Interviewer: A tyrosine on a strand of SpoVG, a putative septation protein from Bacillota, meets two helices of a 93-residue minibinder.

The target's sequence is MKVTAKITKNFTDAGKLKAFATVCLADAFLVTGVRVVACEKGITVFMPSMKDKEDEYRDVCFPIKPELRSQINTAVLNAYDASLKENEPDGE

The binder starts as SKKKLSKKELEKLVEEVVKEGLAKGLEPEEIAGKLSDKLDESGNSAMEGVKALLKIKGVSDSKKKDIAYNVFMISGEIDMAAEFKKKLAEALS

The two are predicted to dock like this:
């Protein structure tokens, strides 16, 4: 299954929270609200969640197979790295 | 070497980060990201940070829960949103 990603927002002053992303599955289905977070072991990708009326959090959607989880992580991390290059000063 | 903040020092740090972030109009996930950086720097755990967060006066319970959720997710204390209720109850006990 084809998996692509796009960074929709970069953060410069949000600590470990680095970006929001959108993931596209099979050129046909968008997953929004994906978070890019810096951990000690590197960049981690979090799938979207939502808050209900009782301030309890629910998982919206997530990969259940490790192969798809890896594809999503790779696509998001590649998009994140590319987004950092767009912000690099010329000549360096 | 790491120096762990005392409970009172941590409470002051957490209150400062949270109230400054709210005054700047930051969203809970942004505040949690900044707070998680500070916890790493201070050598305190996410649970210690959330316990301090929950004691802050002048911030709504709903806002505190939003920040706590994101601190637990960012730290890896929880991997899925369904785990939050139990983890929050531990922080309140």
């Amino acid at each position: 299954m084809k998996v692509t990603a796009k960074i929709t927002k970069n953060f410069t002053d949000a600590g470990k929270l680095k970006a929001f992303a959108t993931v596209c599955l099979a050129d046909a289905f968008l997953v929004t609200g994906v978070r890019v977070v810096a951990c000690e072991k590197g960049i981690t990708v979090f799938m979207p969640s939502m808050k209900d009326k009782e301030d309890e959090y629910r998982d919206v959607c997530f990969p259940i197979k490790p192969e798809l989880r890896s594809q999503i992580n790779t696509a998001v991390l590649n998009a994140y790295d590319a987004s950092l290059k767009e912000n690099e000063p010329d000549g360096e | 070497s790491k120096k762990k903040l005392s409970k009172k020092e941590l409470e002051k740090l957490v209150e400062e980060v949270v109230k400054e972030g709210l005054a700047k109009g930051l969203e809970p996930e942004e505040i949690a990201g900044k707070l998680s950086d500070k916890l790493d720097e201070s050598g305190n755990s996410a649970m210690e940070g959330v316990k301090a967060l929950l004691k802050i006066k002048g911030v709504s319970d709903s806002k505190k829960k939003d920040i706590a959720y994101n601190v637990f997710m960012i730290s890896g204390e929880i991997d899925m949103a369904a785990e939050f209720k139990k983890k929050l109850a531990e922080a309140l006990s």

How are edits to it judged?

Designer: Structures and outcomes alike are computed from modelled interfaces, not measured. Each variant is made from, and compared with, the best design so far, called the reference.

Interviewer: What does Gly33 to Ala do, in the binder's second helix?

Designer: It is predicted to weaken binding greatly. Gly33 forms a backbone-to-backbone hydrogen bond with target Lys16, and with alanine the model cannot place the binder reliably. Such a close approach probably leaves no room for a methyl group.

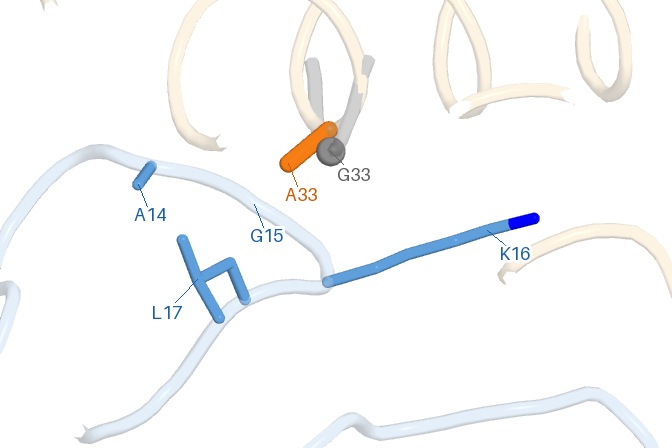
Gly33 to Ala, with the old residue gray, the new orange, and target Ala14 through Leu17 blue. In every panel, a dashed line is a polar contact in that particular model; the discussion ignores those that don't recur across predictions.

Interviewer: And Lys34 to Tyr, with Asp66 to Tyr in the fourth helix?

Designer: The predicted effect is strongly negative. Lys34 forms a salt bridge with target Asp13, and Asp66 with target Lys51. Neutral tyrosines cannot replace those charges, which may explain why no dependable pose emerges, though neither edit is isolated.

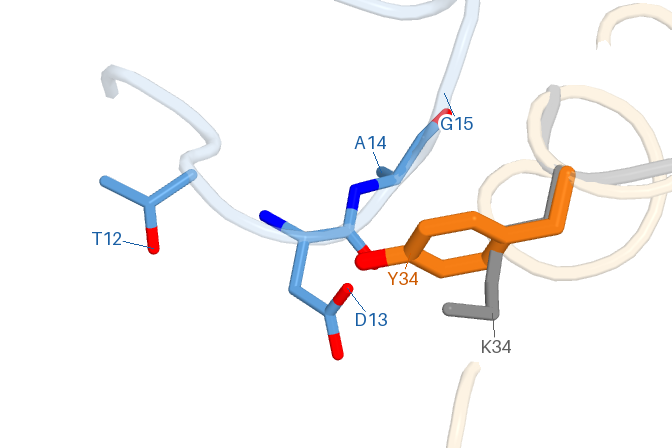
Lys34 to Tyr, overlaid on the reference pose near target Asp13 and Ala14.

Interviewer: Lys65 to His, in the fourth helix?

Designer: That variant is far less likely to bind, by the model. Its placement is uncertain, yet Lys65 only grazes target Asp55 and Tyr57, so the contacts explain little.

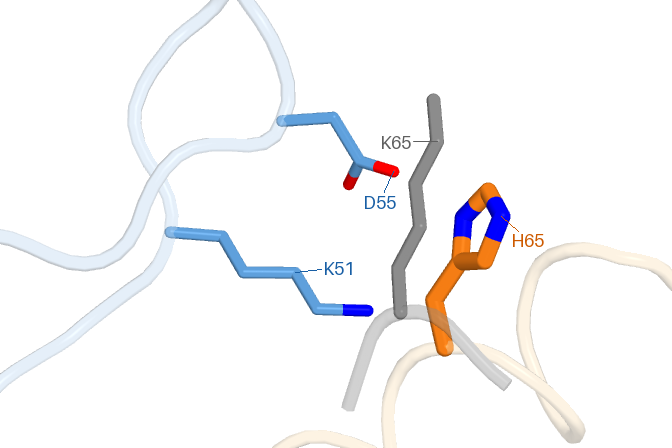
Lys65 to His near target Lys51 and Asp55.

Interviewer: Met73 to Arg, further along that helix?

Designer: It is predicted to bind much more tightly and becomes the reference. Both side chains rest against target Phe46. Binder Lys24 and Lys65 gain salt bridges to target Asp13 and Asp55, while binder Ser62, Asp66 and Ala82 lose some contact. Arginine's charge may suit the nearby target Asp59, though no bridge appears there in this variant.

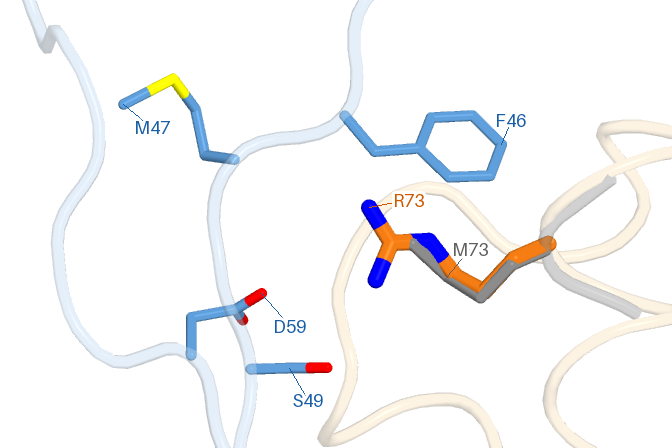
Met73 to Arg beside target Phe46 and Asp59.

Interviewer: What about Ala81 to Leu, in the fifth helix?

Designer: It is predicted to bind far worse. Ala81 nestles against target Tyr57, Arg58 and Asp59, its backbone hydrogen-bonding to Asp59. Leucine yields no trustworthy pose, probably because it is too bulky.

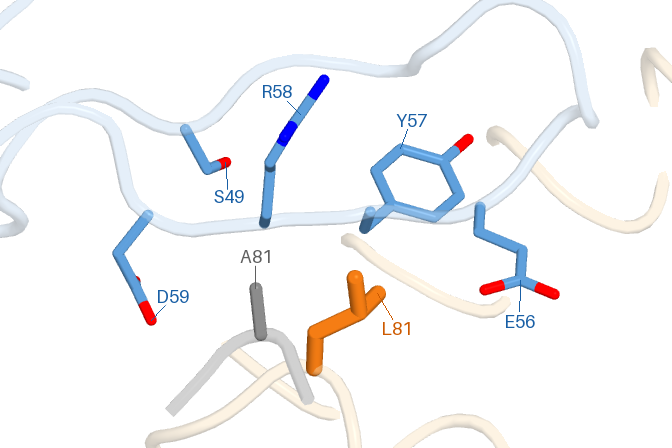
Ala81 to Leu, overlaid on the reference pose near target Tyr57 through Asp59.

Interviewer: And Gly33 to Ala, now with Arg73 present?

Designer: Again the predicted effect is strongly negative. The model loses confidence in the complex, suggesting that the backbone approach to target Lys16 still needs glycine.

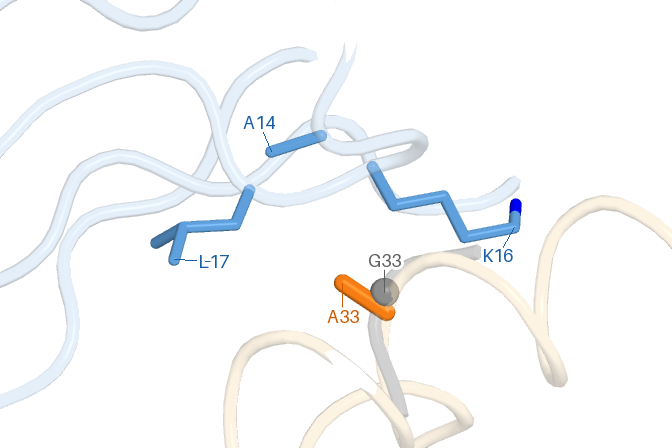
Gly33 to Ala near target Ala14, Lys16 and Leu17.

Interviewer: Ser36 to Arg in the second helix, plus Arg73 to Trp?

Designer: Together they are predicted to weaken binding sharply. Ser36 lies against target Lys16, and Arg73 against target Phe46. Either bulkier replacement could crowd its neighbour, but without a reliable pose the cause stays open.

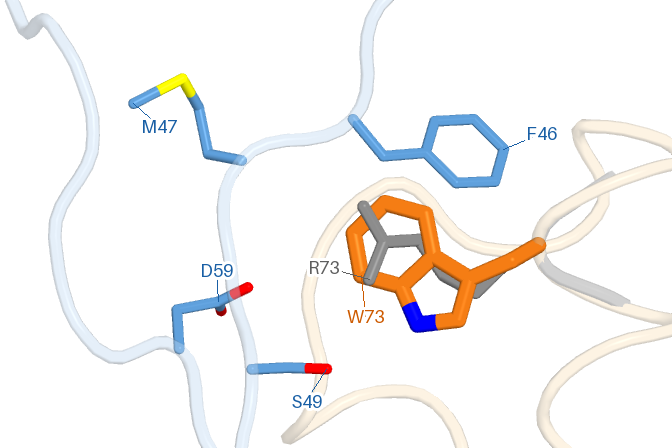
Arg73 to Trp, overlaid on the reference pose near target Phe46 and Asp59.

Interviewer: How does Ala81 to Tyr fare?

Designer: It is predicted to bind much more weakly. Alanine's close fit against target Tyr57 through Asp59 gives way to an uncertain placement, as with leucine, again suggesting limited space.

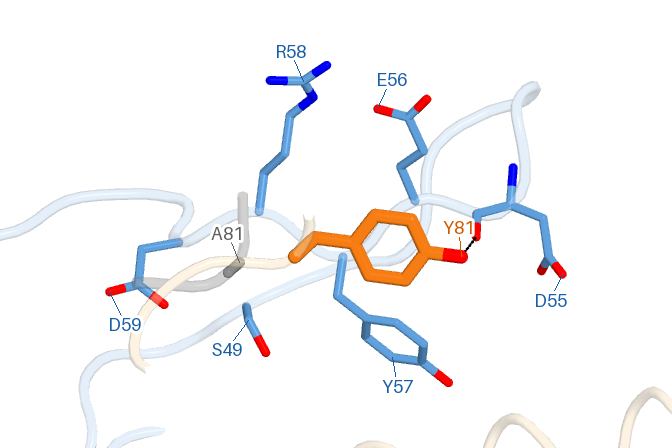
Ala81 to Tyr beside target Tyr57, Arg58 and Asp59.

Interviewer: Asp37 to Trp in the second helix, with Tyr69 to Phe in the fourth?

Designer: By the model, binding is far less likely. Tryptophan removes the charge that pairs with target Lys16, and phenylalanine lacks the hydroxyl that presumably bonds to target Ser49. No credible pose results, and either loss could matter.

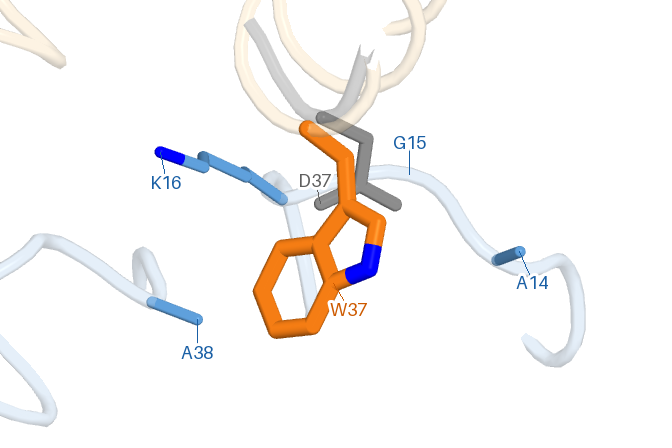
Asp37 to Trp near target Gly15 and Lys16.

Interviewer: Ala81 to Pro, together with Ala82 to Ser?

Designer: The predicted effect is negative. Proline still touches target Tyr57 and Arg58, but it has no amide hydrogen, and the backbone bond to target Asp59 disappears. Binder Met80 also loses contact. Position 82 only skims the target either way, so proline is the likelier cause, though unproven.

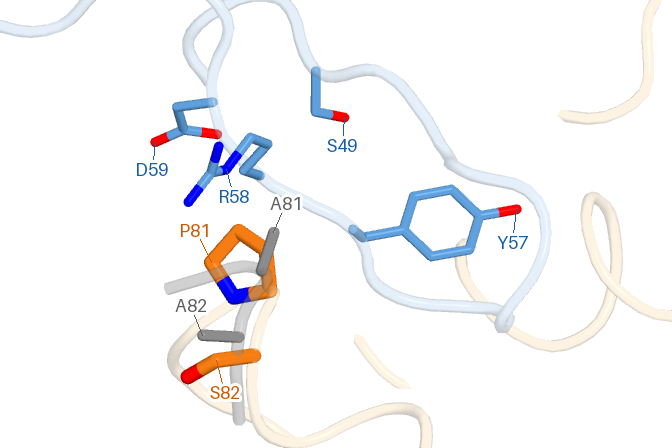
Ala81 to Pro and Ala82 to Ser near target Tyr57 through Asp59.

Interviewer: Met80 to Ser, in the loop before that helix?

Designer: It is predicted to strengthen binding and is carried forward. Methionine leans on target Asp59 and Phe62, whereas serine only brushes Asp59. Binder Arg73 now forms a salt bridge with that aspartate, although the bridges from binder Lys24 and Lys65 go. The shorter side chain may give arginine room.

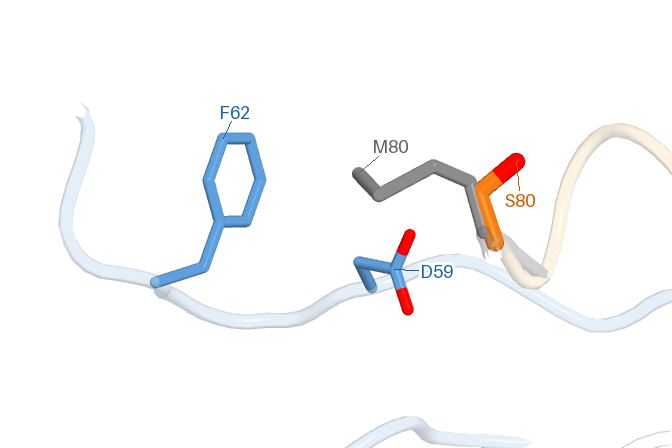
Met80 to Ser near target Asp59 and Phe62.

Interviewer: What of Glu29 to Tyr, in the second helix?

Designer: It is predicted to bind far worse. Glu29 lies against target Leu17 and Phe20 while pairing with target Arg35. Tyrosine leaves the pose unresolved, perhaps because a neutral ring cannot do both jobs.

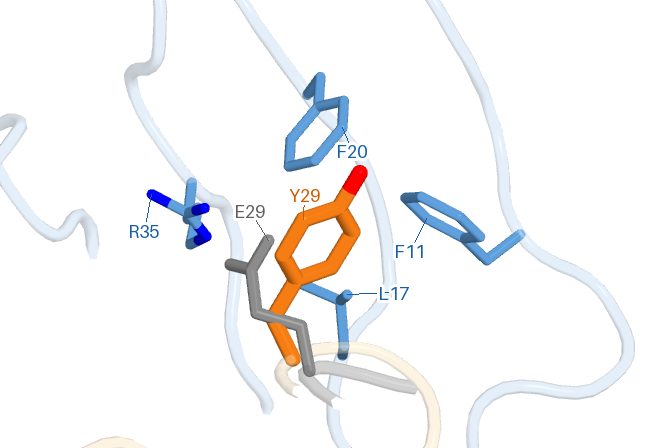
Glu29 to Tyr beside target Leu17, Phe20 and Arg35.

Interviewer: Phe84 to Lys, in the fifth helix?

Designer: The predicted effect is large and negative. Phe84 sits against target Tyr57, and with lysine no convincing complex appears. A flexible, charged chain is probably a poor substitute for that aromatic contact.

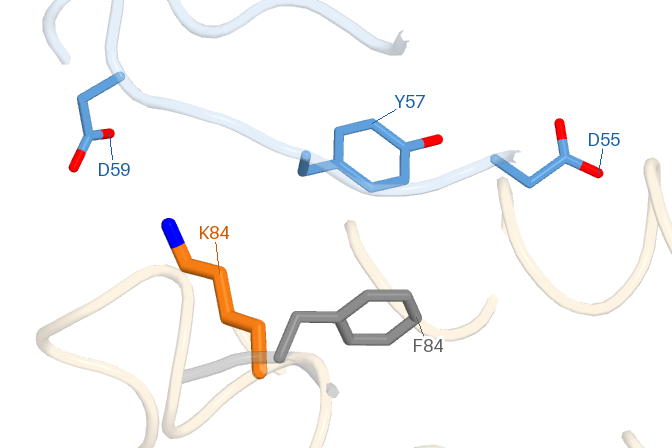
Phe84 to Lys, overlaid on the reference pose near target Tyr57.

Interviewer: And Tyr69 to Trp?

Designer: That is predicted to weaken binding greatly. Tyr69 hydrogen-bonds to target Ser49 and presses against target Tyr57. The variant cannot be placed with confidence, so tryptophan's larger ring or missing hydroxyl may spoil the fit.

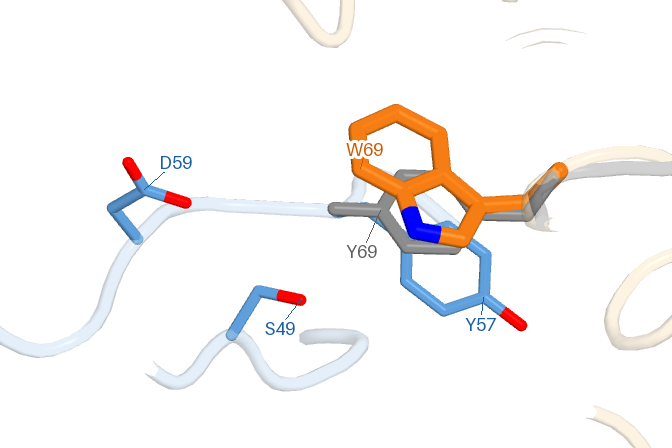
Tyr69 to Trp near target Ser49 and Tyr57.

Interviewer: Asp37 to Glu, with Leu92 to Glu near the binder's end?

Designer: This variant is predicted to bind better and becomes the reference. Glu37 still touches target Gly15 but loses aspartate's salt bridge to target Lys16, while binder Lys34 gains a backbone hydrogen bond with target Ala14. Position 92 has no lasting target contact either way. The new bond may help, but neither edit can take the credit alone.

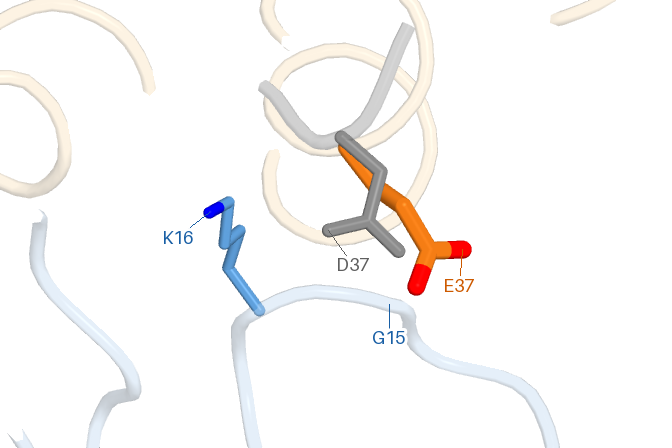
Asp37 to Glu beside target Gly15 and Lys16.

Interviewer: What happens with Ser80 to Lys?

Designer: It is predicted to bind much more weakly. Both residues scarcely reach target Asp59, but neighbouring binder Ala81 loses its backbone bond to that aspartate. Lysine may disturb the loop in this variant.

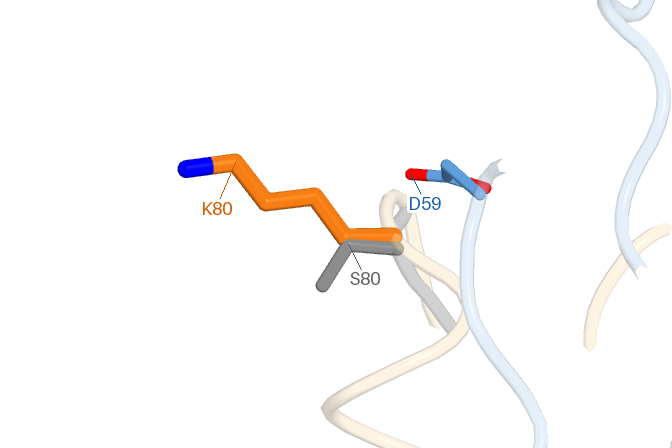
Ser80 to Lys near target Asp59.

Interviewer: Glu30 to Trp, in the second helix?

Designer: The model makes binding far less likely. Tryptophan keeps glutamate's contacts with target Phe11 and Ala14, but binder Lys34 loses its close fit against target Asp13 and its backbone bond to Ala14. The ring may nudge that target loop away.

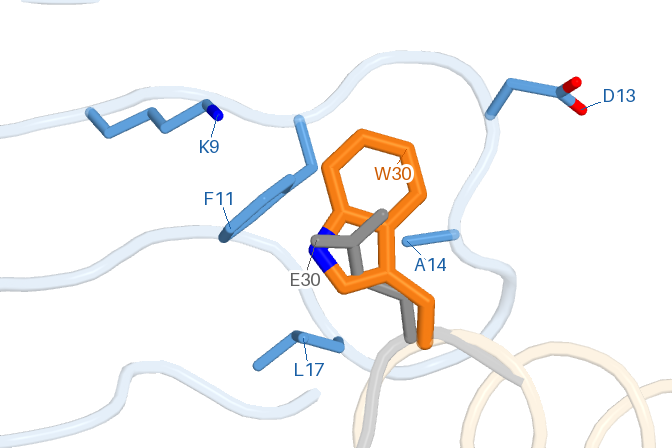
Glu30 to Trp near target Phe11, Asp13 and Ala14.

Interviewer: Ile74 to Leu in the fourth helix, combined with Ser80 to Lys?

Designer: Predicted binding is about unchanged, so the reference stays. Leucine, like isoleucine, meets target Lys16 and Val37. Binder Arg73 gains contact with target Phe46 and the Met47 backbone, while the second helix trades some contacts. Since Lys80 alone fares so poorly, leucine appears to compensate for it.

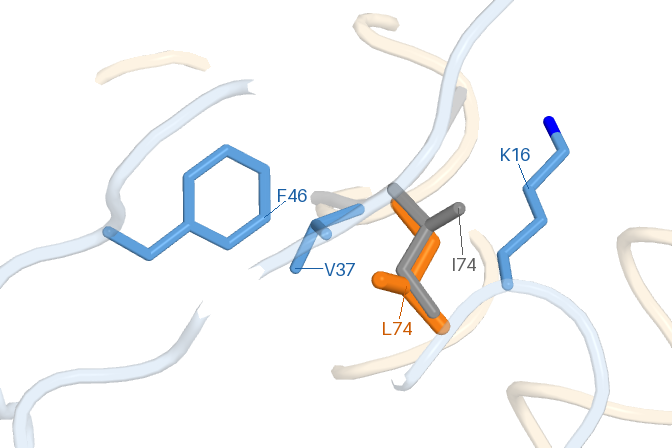
Ile74 to Leu beside target Lys16, Val37 and Phe46.

Interviewer: And Ser80 to Lys with Ala82 to Ser?

Designer: The pair is predicted to weaken binding. Before and after, position 80 only grazes target Asp59 and position 82 target Tyr57, so the contacts do not explain it.

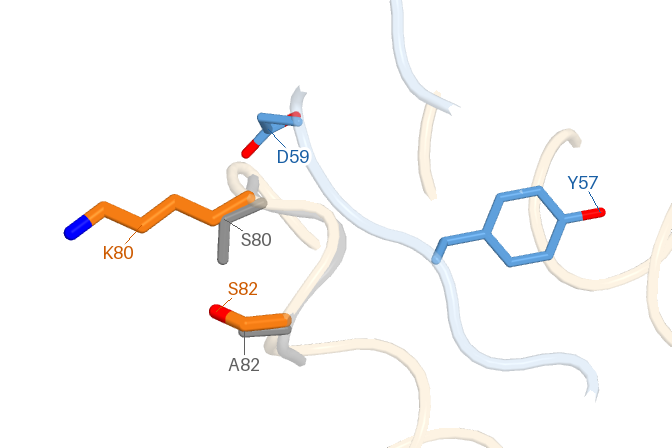
Ser80 to Lys and Ala82 to Ser near target Tyr57 and Asp59.

Interviewer: Which design comes out best overall?

Designer: The one carrying Met73 to Arg, Met80 to Ser, Asp37 to Glu and Leu92 to Glu. It is predicted to bind far better than the start, with a confidently modelled interface.

Its sequence is SKKKLSKKELEKLVEEVVKEGLAKGLEPEEIAGKLSEKLDESGNSAMEGVKALLKIKGVSDSKKKDIAYNVFRISGEIDSAAEFKKKLAEAES

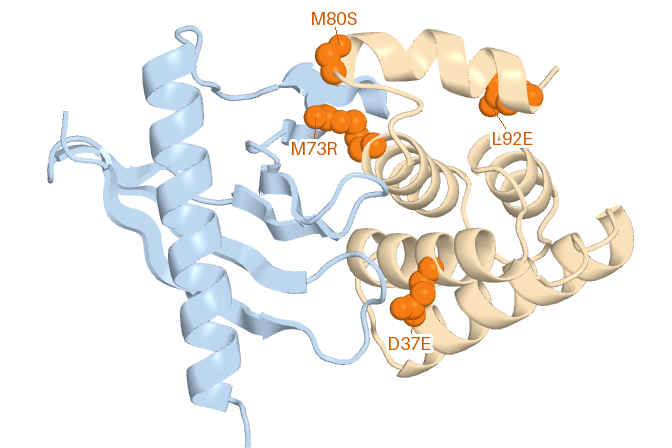
The final complex, with the target pale blue, the binder pale orange and the changed side chains as orange spheres.

Interviewer: So what does this target want from a binder?

Designer: Along the target loop around Lys16, the predictions favor a close approach through binder Gly33, flanked by Glu29, Glu30 and Lys34. Around target Tyr57, they favor the rings of binder Tyr69 and Phe84, with Asp66 pairing with target Lys51. At target Asp59, they favor a positive Arg73, a small Ser80 and a compact Ala81 whose backbone can donate a hydrogen bond. They argue against added bulk at binder positions 33 and 81, lysine at 80 without Leu74, and trading the interface's charged side chains for aromatic rings.